# Mutating a minibinder against a Gemella pathogenicity island protein

The starting design is a 74-residue minibinder modelled against a pathogenicity island protein from Gemella, whose sequence here may represent a single domain.

Target: MNIDKIKLDLVKLIKRKKNVTLVDIENYFNEIGFNYNGNYTICGYNENIIIWDNWNETASDIIQELLESELIDMKPTDEILYYKRKKILLLPVYKRYKPYEQWLPVEFN

Starting design: MKINIRPRRYDPEDGGNYAQPVPFTEKEKEAIRAIKSEILGEADRTGATAEEFRKYRRKVYRLVEEVLEEFANQ

Here is the predicted structure of the unmutated complex.
Amino acid sequence: MNIDKIKLDLVKLIKRKKNVTLVDIENYFNEIGFNYNGNYTICGYNENIIIWDNWNETASDIIQELLESELIDMKPTDEILYYKRKKILLLPVYKRYKPYEQWLPVEFN
Amino acid sequence: MKINIRPRRYDPEDGGNYAQPVPFTEKEKEAIRAIKSEILGEADRTGATAEEFRKYRRKVYRLVEEVLEEFANQ
Repeated sequence: MNIDKIKLDLVKLIKRKKNVTLVDIENYFNEIGFNYNGNYTICGYNENIIIWDNWNETASDIIQELLESELIDMKPTDEILYYKRKKILLLPVYKRYKPYEQWLPVEFN
Repeated sequence: MKINIRPRRYDPEDGGNYAQPVPFTEKEKEAIRAIKSEILGEADRTGATAEEFRKYRRKVYRLVEEVLEEFANQ
């Protein structure tokens, strides 16, 4: 397992494709045999903004590091994209502040 | 846009964590979307507290299980 190569290949995937979701990234991980499953949650700027779940720390850190280094960008997107990819979070979609968990569907570019 | 990574929080009253990704068939997607929209939309419209929201979420869990069981038995 070569994390630096995975990071580089992810950047290429994200730059070449349109509307890359976390499900598309999971599909890539499955193709290369990289285990992403685990018990970590990816949150936005506060704990009630849930971006994704059930990843391990290593997979989550890869995305965090690519975002921090500005090699990729992340933006909100329509939840229908995730329905088309056959995976969603069963949480209300974020529209405004709530005192409970909400899902913010994102895509990468 | 920045992310924060944390261990999943355990909630013994949750029965299961609906924050988990769930793969669906096309028929299941349609049913789940309807349940999600109807029940969780009510929480939004009523300005639910965190405690009230958990009650709505538990109802979503129950109905999703019933829908999936119904599809499996057909």

The binder's first strand pairs with the target backbone at T41 and C43, while binder I3 rests among target I42, I63, L67 and M74. Its second strand lies beside target K87 and L89. Its helices bring L40 and F53 against target L91 and P92, with salt bridges nearby. All structures and outcomes described here come from computation, and none has been checked in the laboratory.

Each variant makes a single mutation in the working design, the best binder so far, which at first is the starting design.

## The loops and the first helix

With R8S, in the loop after the first strand, computed binding goes down. The arginine forms a salt bridge with target D53 and hydrogen bonds with target N54 and the backbone of G38. Serine is probably too short to replace it, although the variant has no reliably modelled position on the target from which to read new contacts.

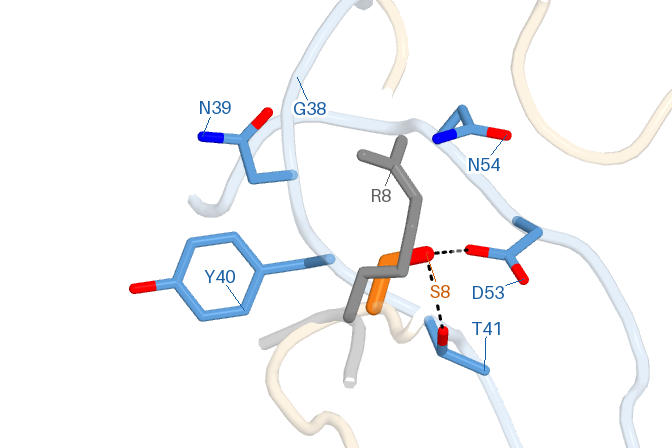
R8S beside target G38, N39, D53 and N54, with the old side chain in gray, the new one in orange and target residues in blue. Each close-up shows one of several predicted models, with close polar atoms joined by dashes; some don't hold up in repeat predictions, and the text doesn't count them.

A48F, in the loop between the helices, is predicted to bind worse. The alanine only grazes target P99 and Y100. A phenyl ring adds hydrophobic surface but needs room, which may be lacking here; its placement is too uncertain to tell.

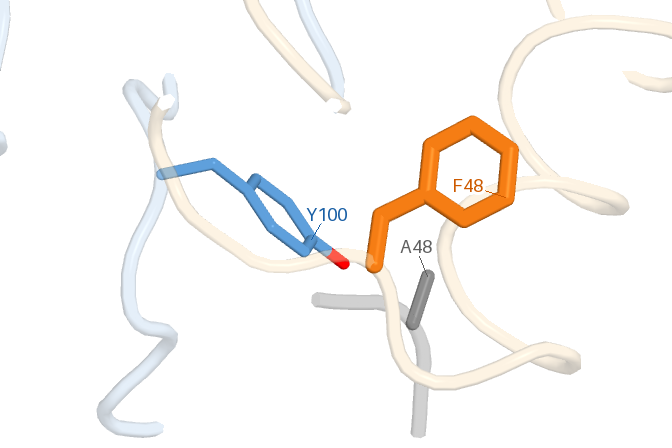
A48F next to target Y100.

Predicted affinity is lower for Y18F, in the loop before the second strand. The tyrosine makes a backbone hydrogen bond with target L90, which phenylalanine could also make, so that contact does not explain the result. The missing hydroxyl is the only chemical difference, but no dependable structure shows what its removal does.

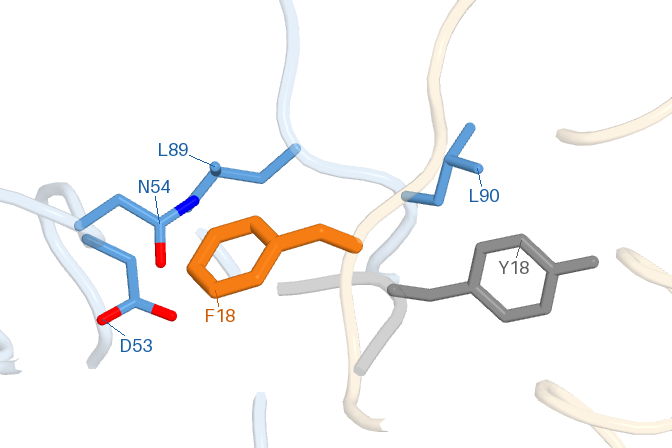
Y18F overlaid on the earlier design's pose, near target D53, N54, L89 and L90.

The mutation K36R, in the first helix, lowers computed binding. The lysine pairs with target E79 and hydrogen bonds to the backbone of target L89 and L91. Arginine keeps the charge, so its broader tip may fit this site poorly, though the modelled complex is too uncertain to confirm that.

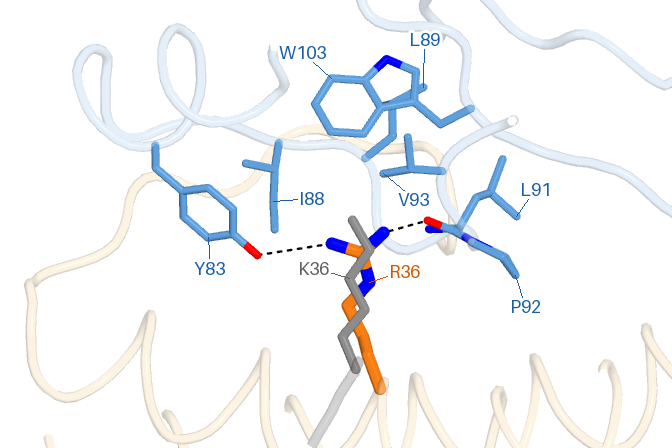
K36R among target Y83, I88, L89, L91 and W103.

Back between the helices, the T49Y variant has lower predicted affinity. Like its neighbour A48, the threonine makes only glancing contact with target P99 and Y100. Where the tyrosine would sit is unresolved, and such light contacts offer little explanation.

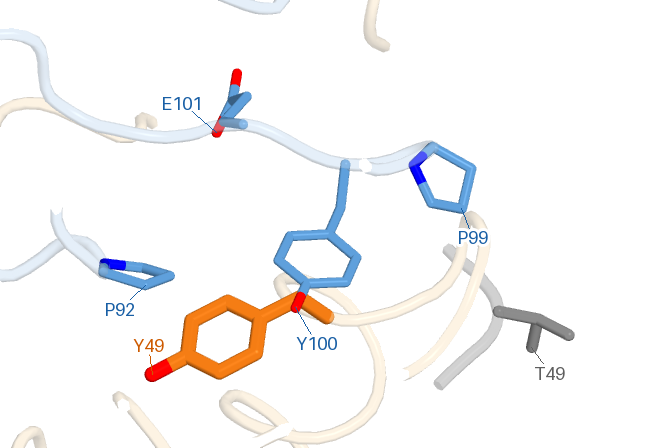
T49Y superimposed on the earlier design's pose, with target P92, P99, Y100 and E101.

R8P is predicted to bind worse than the working design. Besides its side-chain contacts, the arginine shares a backbone hydrogen bond with target N39. Proline restricts the backbone and has no amide hydrogen, but no trustworthy pose shows whether that matters. Since serine also lowers computed binding, loss of the long, charged side chain is the simpler inference.

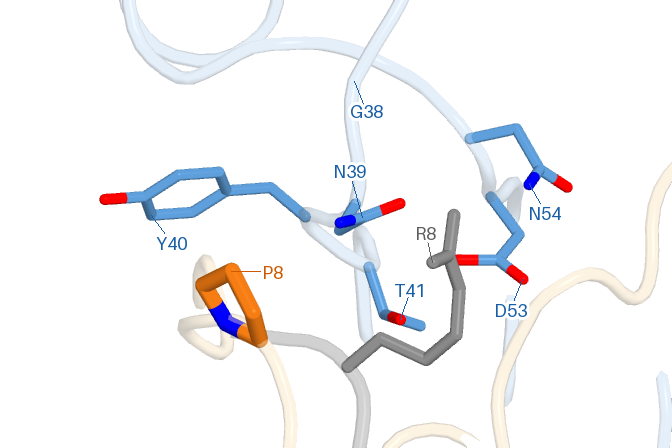
R8P alongside target G38, N39, D53 and N54.

Computed binding falls with D44W, in the first helix. The aspartate forms salt bridges with target R96 and K98. The model cannot place this variant with confidence, but a bulky, neutral ring is presumably a poor partner for that positive patch.

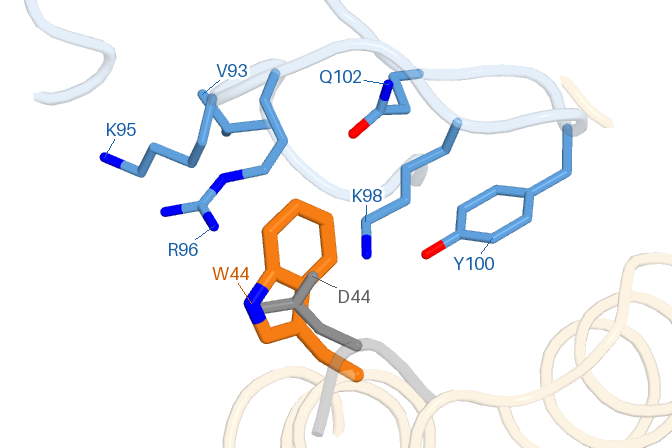
D44W near target K95, R96, K98 and Y100.

## The helical face

In the second helix, F53E gives lower predicted affinity. The phenylalanine lies against target L91, P92 and Y100. Burying a carboxylate on this largely nonpolar surface would cost it favourable contact with water, a plausible explanation in the absence of a reliable pose.

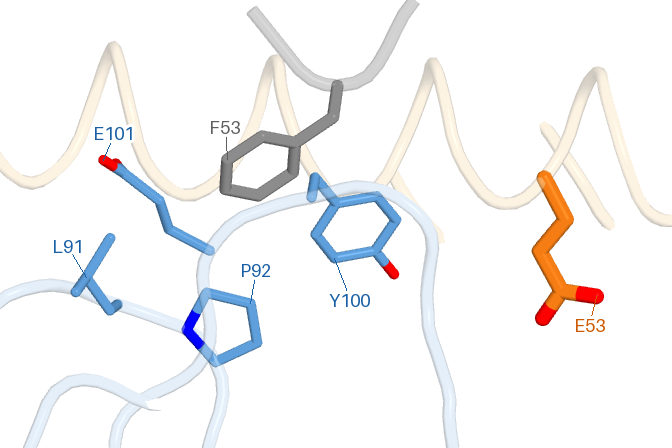
F53E laid onto the earlier design's pose, facing target L91, P92, Y100 and E101.

K36L sends computed binding down. Leucine can supply neither the lysine's salt bridge to target E79 nor its side-chain hydrogen bonds, and its own contacts are undetermined. Together with K36R, this suggests that the site depends on both the charge and the shape of lysine.

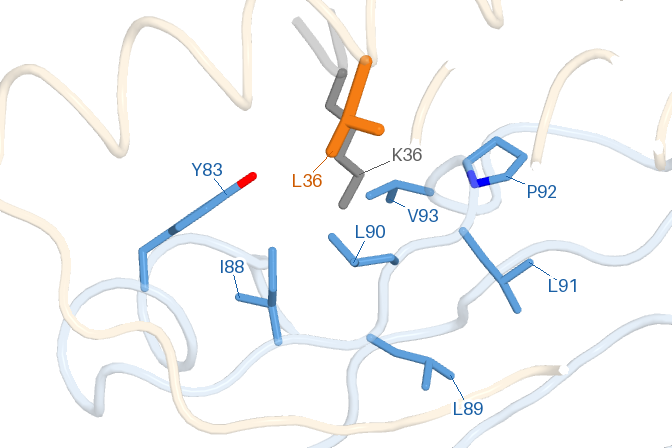
K36L with target Y83, I88, L89, L91 and P92.

The D44F variant is predicted to bind worse. As with tryptophan, the charge that pairs with target R96 and K98 is gone, and no convincing arrangement of the complex emerges. Both replacements are large and neutral, so lost charge cannot be separated from added bulk.

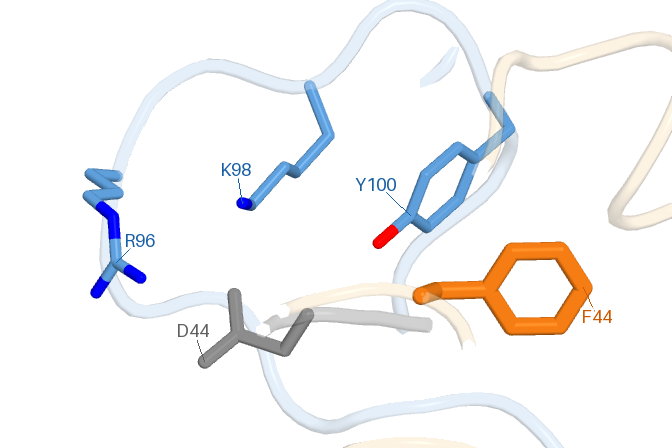
D44F overlaid on the earlier design's pose, beside target R96, K98 and Y100.

For F53R, predicted affinity is lower. The ring covering target L91, P92 and Y100 gives way to a flexible, positive side chain whose position is uncertain. With either charge disfavoured, nonpolar packing seems to be what this position contributes.

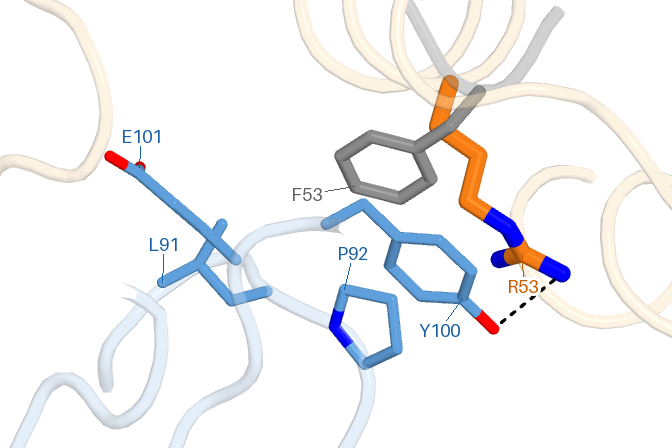
F53R near target L91, P92, Y100 and E101.

A43S, in the first helix, reduces computed binding. The alanine just brushes target Y100, and the variant has no dependable pose, so contacts leave the result unexplained. Serine's weaker tendency to form helices is one possibility.

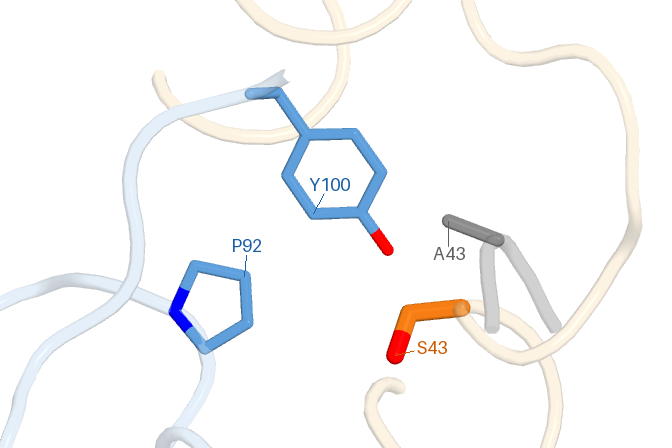
A43S with target P92 and Y100.

When the mutation is F53W, the design is predicted to bind worse. Tryptophan is aromatic, like the phenylalanine resting on target L91, P92 and Y100, but larger. Its fit cannot be read reliably, yet the replacements at this position together suggest that size matters as well as hydrophobicity. The working design is still the starting sequence.

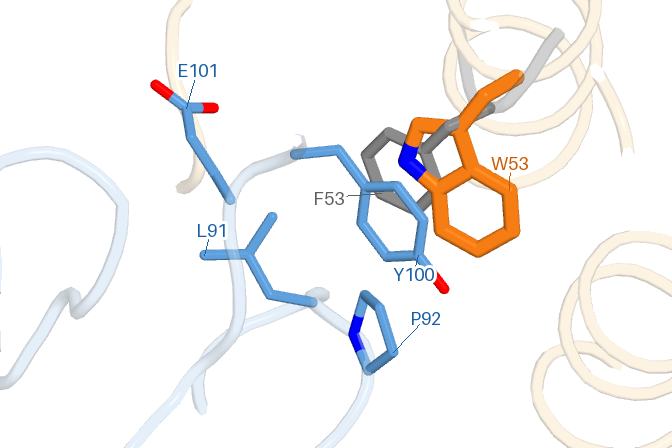
F53W beside target L91, P92, Y100 and E101.

## The strands

With P21E, in the second strand, computed binding goes up sharply. The proline sits against target W52, N54, K87 and L89, whereas the glutamate lies along K87 and forms a salt bridge with it. Nearby, binder V22 gains packing against target K86 and I88, binder F24 loses its packing on I88, and binder Y18 gains a backbone hydrogen bond to target D53.

The charge pairing probably helps, and removing proline may also let the strand settle against the target. This variant cannot distinguish the two effects. P21E is carried forward in the working design.

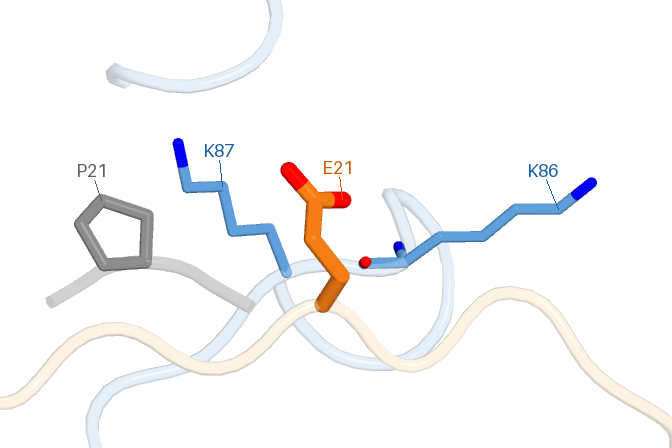
P21E with target K86 and K87, the old binder laid onto the new pose.

Adding R6L, in the first strand, raises predicted affinity. The arginine lies against target T41 and C43 and hydrogen bonds to the backbone of target E47. Leucine gives up that bond and packs against C43 and E47, keeping the backbone pairing with T41. A compact, nonpolar side chain may suit this surface better.

Elsewhere, binder K29 regains a hydrogen bond to the backbone of target Y83 that the starting design also has. Binder R8 loses its hydrogen bond to target N54, binder N17 its packing on N54, and binder Y18 its backbone bond to target D53. The working design now carries R6L and P21E.

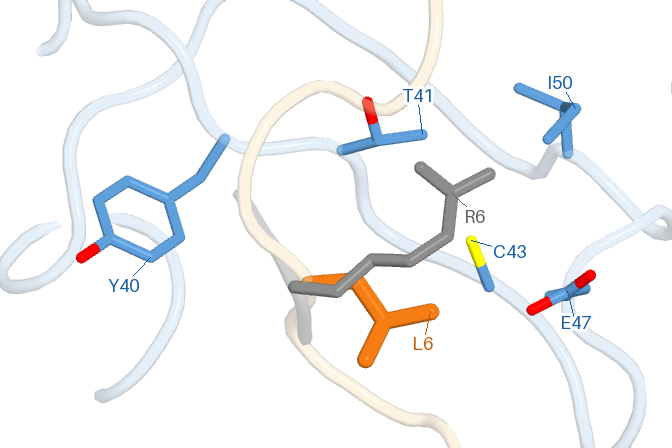
R6L alongside target Y40, T41, C43, E47 and I50.

## The loop between the strands

Y18V is predicted to bind far worse. In the current working design, the tyrosine nestles among target I50, D53, L89, L91 and E101 and hydrogen bonds to E101. Valine keeps only the packing on D53 and L91 and the backbone bond with target L90. Binder Y10 also stops packing against target D53, and binder K29 loses its bond to target Y83.

Valine appears too short to fill the site. Y18F, tried in the starting design, suggests that the hydroxyl matters too. The tyrosine stays.

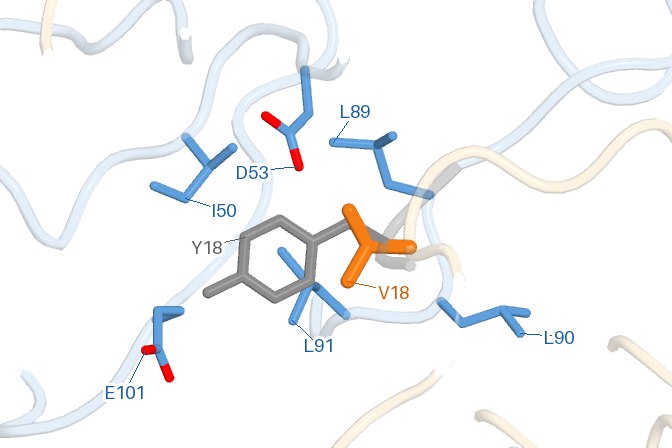
Y18V among target I50, D53, L89, L90, L91 and E101.

At the adjacent position, N17S lowers computed binding. Asparagine and serine both hydrogen bond to target N54. Binder R8 recovers its bond to N54, and binder R9 gains a hydrogen bond to target N48 and packing on target E101, while binder Y10 loses its packing on target D53. These shifts do not clearly explain the result, a reminder that added contacts need not raise predicted affinity. The asparagine is kept.

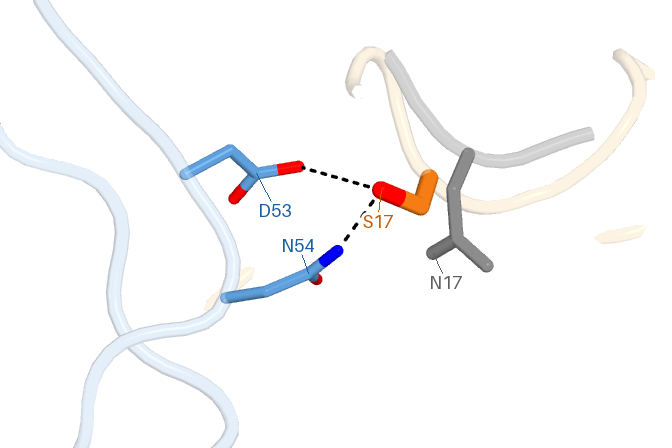
N17S next to target D53 and N54.

## The whole interface

The best design overall combines R6L and P21E. It is predicted to bind far better than the starting design, and its interface is modelled with confidence.

Final design: MKINILPRRYDPEDGGNYAQEVPFTEKEKEAIRAIKSEILGEADRTGATAEEFRKYRRKVYRLVEEVLEEFANQ

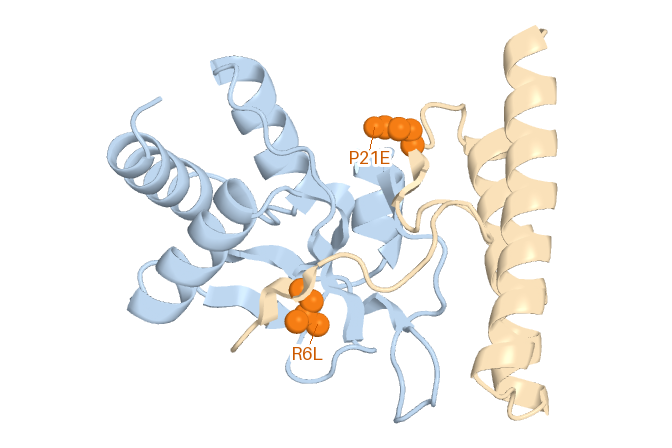
The final complex, with the target in pale blue, the binder in pale orange and the R6L and P21E side chains as orange spheres.

The predictions favor a binder that pairs its backbone with the target's strands around T41 and I88, with a leucine at position 6 against target C43 and a glutamate at 21 facing target K87. They favor a full tyrosine at 18, reaching target E101, and phenylalanine at 53 over target L91 and P92. Binder I3, V22 and L40 add modelled hydrophobic packing, though no variant tests them.

Among polar positions, the predictions favor lysine at 36 for target E79 and the nearby backbone, aspartate at 44 for target R96 and K98, and keeping binder R8 and N17, even though R8's original salt bridge is absent from the final model. They argue against the bulky aromatics tried at 44, 48 and 49, serine at 43, a charge or larger ring at 53, and trimming the tyrosine at 18.